The site on this Fic/DOC family protein from Corynebacterium mixes greasy and polar chemistry. Two helices and a loop present valines, a phenylalanine and other nonpolar side chains among serines, histidines and a glutamate, so a binder must cover hydrocarbon without stranding the polar groups beside it. Every structure and effect on binding here is computed by a structure prediction model, not measured in a laboratory.

The target sequence: MDSNEQQRWERYLYPGTSVLRNKFGITHFPTLHNVEKSVVFSHTAFLTARYDGQSEVTLREEISRIHAELFAVLYEHAGQFRDVDMTKEMPHAPGEYSVFLSYTLIPESLDQIDAAVRAYQWDSASFDEKTQMLAKVHAMLDYVHPFREGNGRSTRIIMENLAKANGIVLDWSAVPPYLVILSSAEIFRQTKARSIRPLEVLYQRIASPRP

The starting minibinder, 77 residues long: MSKKSKKKKTKKEDKINVERYKRFFQALLKLQKKQKNPEMVKMIEDIIKMADEEDLDEDELQELAKKVAKKMEKLDQ

The predicted pose of the binder on its target:
């Protein structure tokens, strides 16, 4: 929307391109996409998430560590919170934009989410109540949008471990990928009432009690 | 090693990044085998062998990754 806003986030790109600056010097977008997939796949397999909302490991520290583990080989900015504001045009509403949290508020907001998770009475909550709380946490993380790229993957790894710590398994293959995208897009709306209901429904489909 | 990480290349950081590169090359090898790119497979297999036998550091592995990426760009175009 604002040209200055767009110029600020474009600093992550090679000049005159839509390609993220990267450690390998790739300037061809399809090649970067395939390399990124390999990088993420290889490091997800060896990643052990640690955030459970109980230990000394904070959400702020862990989500940064996860992003670094996934992307450090490829991006200099891996593990670093974005330092630009970001917007995204809504897929089916031309001229309507999603506005992510101001980058200056990212650390404080992650700490507030962490505090909310730690204050929640998980042990006395039902499966449905836990599932609803997980959807709320996911929605708050989607709005914070702490990184320039890789937010969805980082958020899902956080949510998988938090759910597991509270007796819930998340199976992302239980829904088609486009439904995850659409559910998150409803959180990003600039409407008067942002809705987490699609994400709540998504969680009902993917969540099951741990055996 | 407890100082701020303004100076790059702590021994711990280099060791971590070497592991990341080795994992990346293994994953990329799988992809190139699936896509049936024998020249790329040969190149990556040689890199993996060299990394294991010669104890390559982060800078050396990064330079090899750049060469692999450049080759992939040529093949993708």
């Amino acid at each position: 929307m604002d040209s200055n806003e767009q110029q600020r986030w474009e600093r992550y790109l090679y000049p005159g391109t839509s390609v993220l600056r990267n450690k390998f010097g790739i300037t061809h977008f399809p090649t970067l996409h395939n390399v990124e997939k390999s990088v993420v796949f290889s490091h997800t397999a060896f990643l052990t998430a640690r955030y459970d909302g109980q230990s000394e490991v904070t959400l702020r520290e862990e989500i940064s560590r996860i992003h670094a583990e996934l992307f450090a080989v490829l991006y200099e900015h891996a593990g670093q919170f974005r330092d630009v504001d970001m917007t995204k045009e809504m897929p089916h509403a031309p001229g309507e934009y999603s506005v992510f949290l101001s980058y200056t508020l990212i650390p404080e907001s992650l700490d507030q989410i962490d505090a909310a998770v730690r204050a929640y009475q998980w042990d006395s909550a039902s499966f449905d109540e836990k599932t609803q709380m997980l959807a709320k946490v996911h929605a708050m993380l989607d709005y914070v949008h702490p990184f320039r790229e890789g937010n969805g993957r980082s958020t899902r790894i956080i949510m998988e471990n938090l759910a597991k710590a509270n007796g819930i398994v998340l199976d992302w293959s239980a829904v088609p990928p486009y439904l995850v995208i659409l559910s998150s897009a409803e959180i990003f709306r600039q409407t008067k009432a942002r809705s987490i209901r699609p994400l709540e429904v998504l969680y009902q489909r993917i969540a099951s009690p741990r055996p | 090693m407890s100082k701020k990480s303004k100076k790059k290349k702590t021994k711990k950081e280099d060791k971590i990044n070497v592991e990341r590169y080795k994992r990346f090359f293994q994953a990329l090898l799988k992809l190139q085998k699936k896509q049936k790119n024998p020249e790329m497979v040969k190149m990556i297999e040689d890199i993996i062998k060299m990394a294991d036998e010669e104890d390559l550091d982060e800078d050396e592995l990064q330079e090899l990754a750049k060469k692999v990426a450049k080759k992939m760009e040529k093949l993708d175009q």

The binder faces the site with its second and fourth helices. It serves as the working design until a variant surpasses it. Both chains have a Phe24, so watch which is meant.

With Leu28 to Ile and Leu31 to Gly in place, the binder is predicted to roughly match the working design. Ile28 meets the target's Ser38 as leucine did, and Gly31 gives up only a glancing touch on the target's Asn34 and Ser38. Little seems to be at stake, and neither mutation is kept.

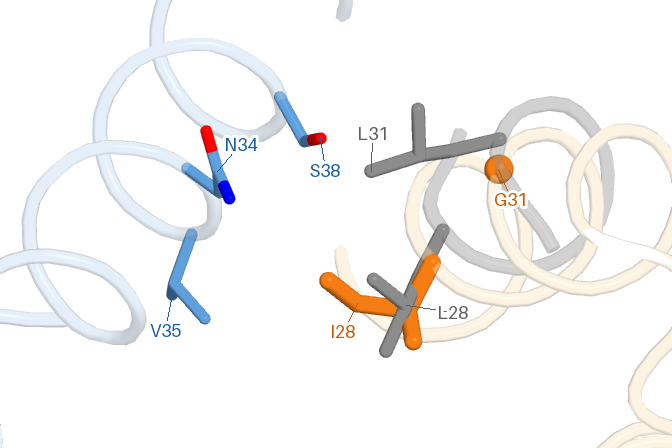
Leu28 to Ile and Leu31 to Gly near the target's Asn34, Val35 and Ser38, with old side chains gray, new ones orange and target residues blue. Here and below, any dashes link polar atoms that lie close in one sampled model; the text follows the consensus of the predictions, so the two can differ.

Given Ala65 to Asp and Ala69 to Glu, the binder is expected to hold the target far more loosely. No reliable complex emerges. Both alanines lay against the target's Phe24, with Ala69 also reaching its Ile26, and burying carboxylates there would probably cost water without supplying a partner.

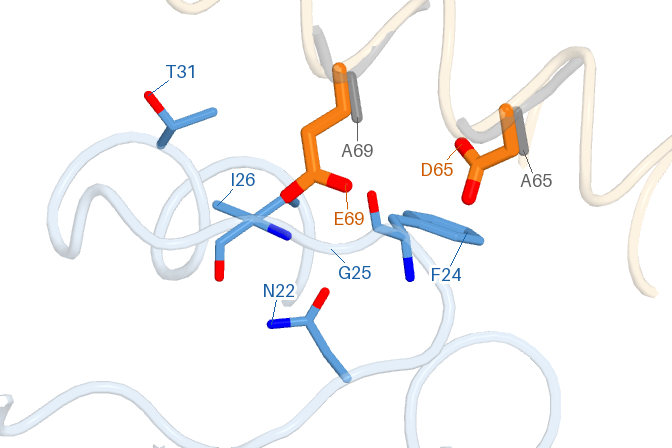
Ala65 to Asp and Ala69 to Glu, laid onto the earlier pose, near the target's Phe24, Gly25 and Ile26.

Arg20 to Val with Asp76 to Leu likely gives a looser binder. Valine still touches the target's His43 and Val73 but loses arginine's salt bridge to Glu69. Leu76 trades a hydrogen bond to the target's Thr31 for nonpolar contact with Pro30 and Thr31. Either polar loss could be responsible.

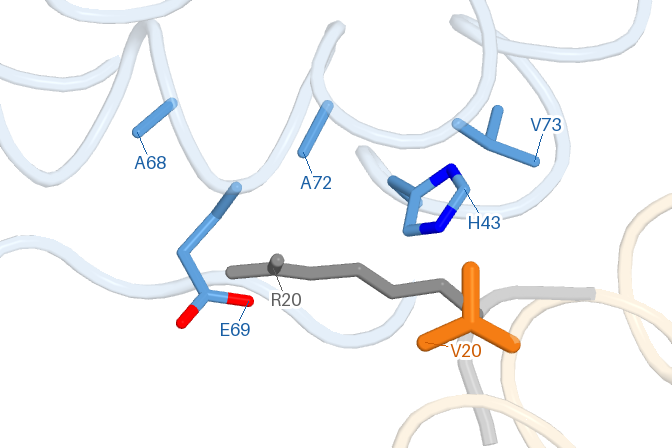
Arg20 to Val beside the target's His43, Glu69 and Val73.

Carrying Gln32 to Ala and Ala69 to Leu, the binder improves in predicted binding and becomes the working design. Position 32 makes no lasting contact either way. Leu69 keeps the target's Phe24 and Ile26 and extends to Val35, plausibly filling space that alanine left empty. The binder's Phe24 also gains the target's Val73 and Leu74, and its Ala27 backbone bonds to Ser38, though Arg20 leaves the target's His43.

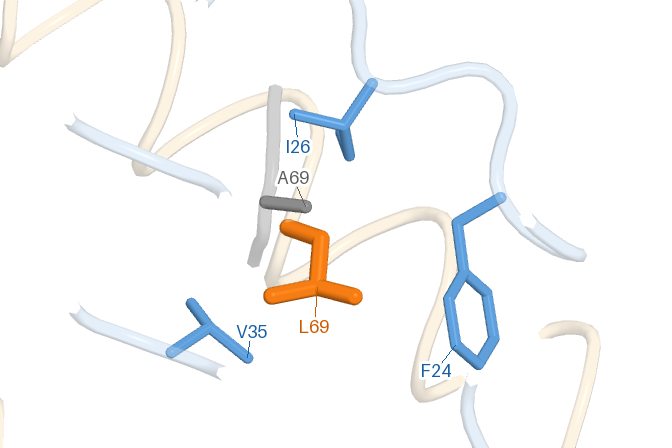
Ala69 to Leu among the target's Phe24, Ile26 and Val35.

Asp55 to Gly with Gln62 to His is likely an improvement, and both are carried forward. Gln62 only brushed the target's Lys23 and Phe24, whereas histidine rests against both and hydrogen-bonds to the Lys23 backbone. A flat, polar ring suits that mixed surface, although Gly55, in a loop with no steady target contact, may also contribute.

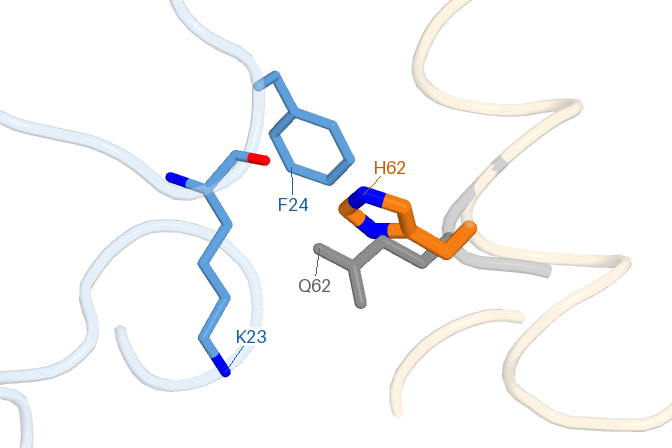
Gln62 to His beside the target's Lys23 and Phe24.

Predicted binding with Phe24 to Met and Asp76 to Asn worsens sharply. The binder's ring sat among the target's Phe24, Val35, Val39, Val73 and Leu74. Flexible methionine merely grazes Ser38 and Val39, Asn76 loses the bond to the target's Thr31, and the whole binder shifts.

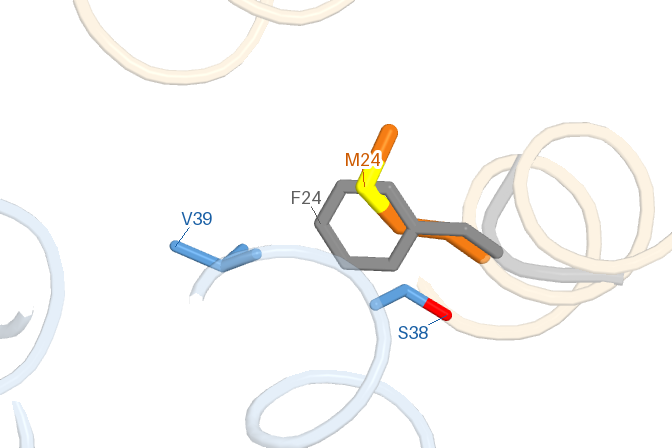
Phe24 to Met near the target's Ser38 and Val39, with the old binder laid onto the new pose.

With Phe24 to Leu and Asp76 to Leu in place, the binder is predicted to underperform the working design. Leu24 retains only the target's Phe24 and Val73, and Leu76 touches Thr31 without a hydrogen bond. Being hydrophobic may not suffice at position 24, where leucine spans less of the pocket.

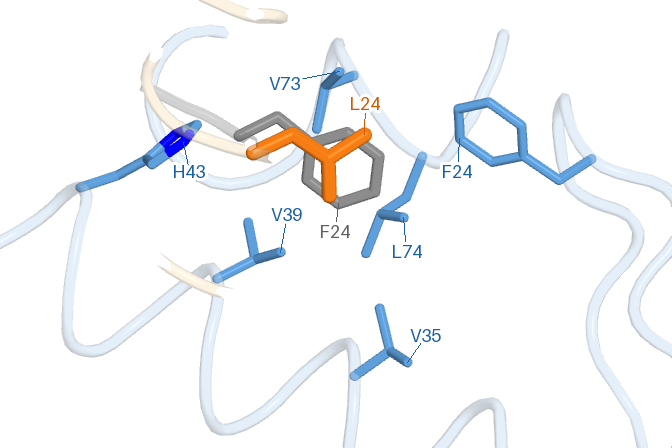
Phe24 to Leu among the target's Phe24, Val35, Val39, Val73 and Leu74.

Given Arg23 to Leu and Phe24 to Tyr, the binder is expected to bind much more weakly. The model cannot place it with confidence. Leucine cannot make Arg23's salt bridge to the target's Glu69, and tyrosine brings a hydroxyl to a nonpolar pocket, but there are no dependable contacts to tell these effects apart.

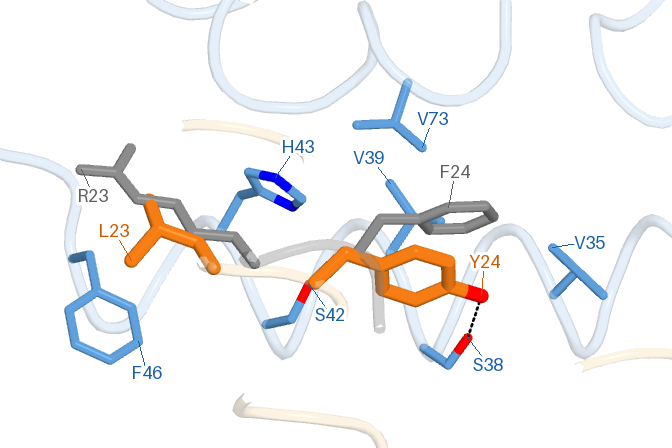
Arg23 to Leu and Phe24 to Tyr near the target's Val39, His43 and Val73.

Tyr21 to Leu with Ala65 to Phe likely gives a far looser binder. Its placement is uncertain. Tyr21 lay against the target's Phe24 and Val73, and Ala65 against that same Phe24. Removing one ring may leave a gap, while adding the other may crowd a spot sized for a methyl group.

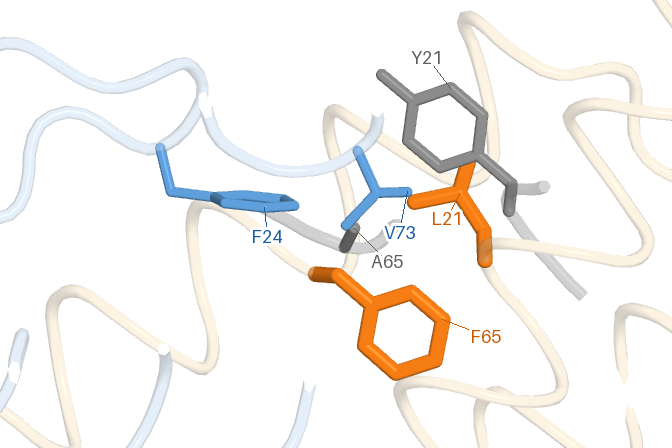
Tyr21 to Leu and Ala65 to Phe beside the target's Phe24 and Val73.

Carrying Phe24 to Tyr and Met72 to Trp, the binder is badly impaired in predicted binding. Tyr24 hydrogen-bonds to the target's Ser38 but loses Val35 and Leu74, apparently a poor exchange. Met72 only skimmed the target's Thr31 and Val35, and the bulkier tryptophan finds no stable contact.

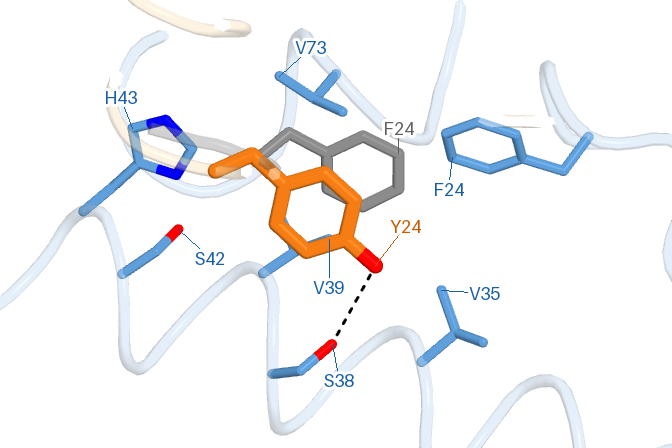
Phe24 to Tyr near the target's Val35, Ser38, Val39 and Val73.

Phe24 to Tyr with Leu69 to Tyr is likely a major setback. No trustworthy arrangement is found. Both original side chains met the target's Phe24 and Val35, so extra bulk and hydroxyls may overfill a shared patch. Tyr24 recurs in these large declines, though never alone.

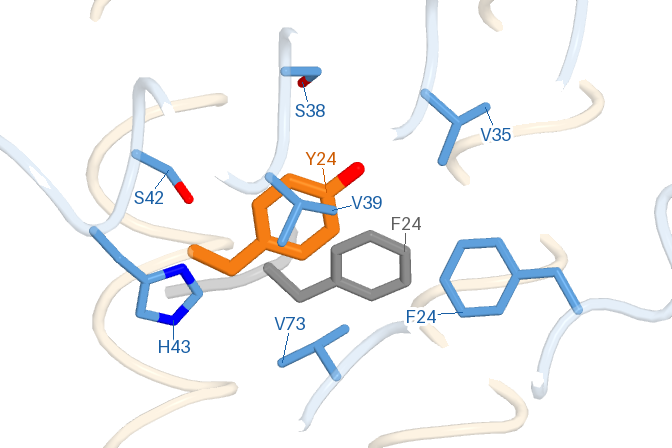
Phe24 to Tyr beside the target's Phe24, Val35 and Val39.

Predicted binding with Arg23 to Phe and Leu64 to Lys improves, making this the working design. Phe23 gives up the salt bridge to the target's Glu69 and lies against Ser42 and His43, where a broad ring may fit better than a mobile charge. The binder's Arg20 gains the target's Ala68. Position 64 stays out of contact, but an indirect effect remains possible.

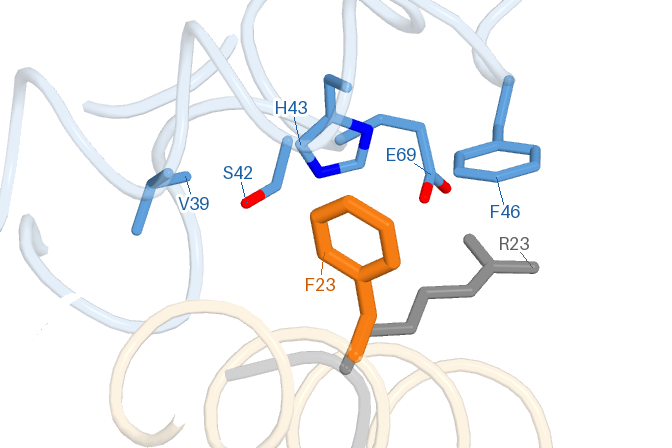
Arg23 to Phe near the target's Ser42, His43 and Glu69.

With Leu31 to Phe and Glu73 to Lys in place, the binder is predicted to fall far below the working design. Glu73 hydrogen-bonded to the backbone of the target's Thr27 and His28. Lysine cannot accept such bonds and simply rests against His28 and Thr31. Leu31, which by this stage touches the target's Asn34 and Val35, loses Val35 on becoming phenylalanine.

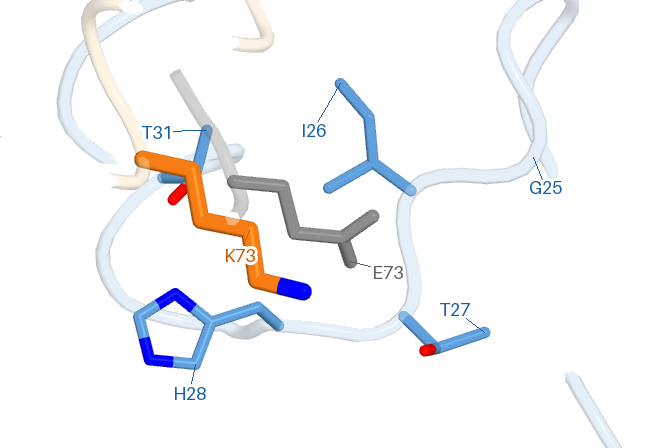
Glu73 to Lys beside the target's Ile26, Thr27, His28 and Thr31.

Given Leu69 to Ala and Asp76 to Gln, the binder is expected to grip the target far less tightly. Gln76 preserves a hydrogen bond to the target's Thr31, while Ala69 falls short of Val35. This points to leucine's reach, consistent with the earlier gain, though glutamine is not cleared.

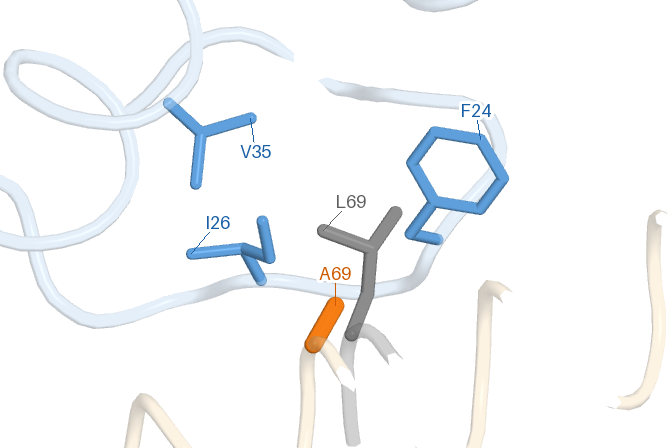
Leu69 to Ala among the target's Phe24, Ile26 and Val35.

Tyr21 to Arg with Ala27 to Phe likely gives a much looser binder. Arg21 still touches the target's Val73. Phe27 reaches the target's Phe41 but loses Val39 and the backbone bond to Ser38, and the binder's Arg20 comes away from Ala68, Glu69 and Ala72. The larger side chain may keep the helix from seating closely.

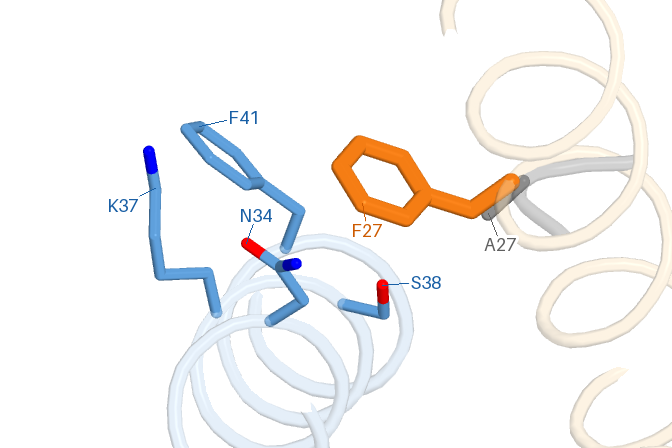
Ala27 to Phe near the target's Ser38 and Phe41, with the old binder laid onto the new pose.

Carrying Phe23 to Arg and His62 to Gln, the binder is impaired in predicted binding. Arg23 touches the target's His43 and Phe46 but misses Ser42, and Gln62 again only skims Lys23 and Phe24. Since Gly55 and Lys64 remain, at least one of the two rings evidently helps.

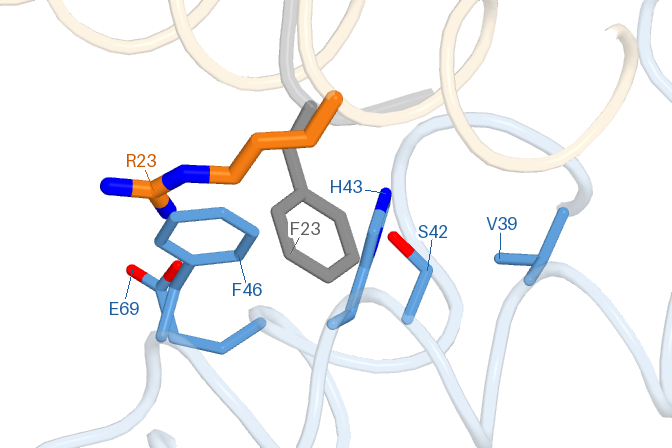
Phe23 to Arg near the target's Ser42, His43 and Phe46.

The best design overall therefore combines Arg23 to Phe, Gln32 to Ala, Asp55 to Gly, Gln62 to His, Leu64 to Lys and Ala69 to Leu. It is predicted to bind far better than the start, with a confidently modelled interface.

Its sequence: MSKKSKKKKTKKEDKINVERYKFFFQALLKLAKKQKNPEMVKMIEDIIKMADEEGLDEDELHEKAKKVLKKMEKLDQ

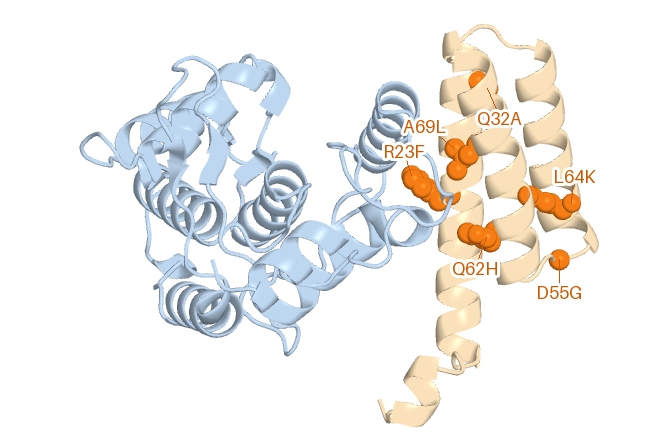
The final complex, with the target pale blue, the binder pale orange and side chains that differ from the start as orange spheres.

For this target, the predictions favor a closely fitted nonpolar center. The binder's Phe24 and Leu69 share the target's Phe24 and Val35, with the ring extending to Val39, Val73 and Leu74 and the leucine to Ile26. Small alanines at binder positions 27 and 65 appear to let the helices approach. Rings suit the flanks: Tyr21 against the target's Val73, Phe23 against Ser42 and His43, and His62 against Lys23 and Phe24.

At the edges, the favored design keeps polar partners: Arg20 for the target's Glu69, Glu73 for the backbone of Thr27 and His28, and Asp76 for Thr31. The predictions argue against acids at binder positions 65 and 69, bulk at 27 and 65, lysine at 73, and methionine, leucine or tyrosine at 24. Because every trial pairs two mutations, each of these preferences remains an inference.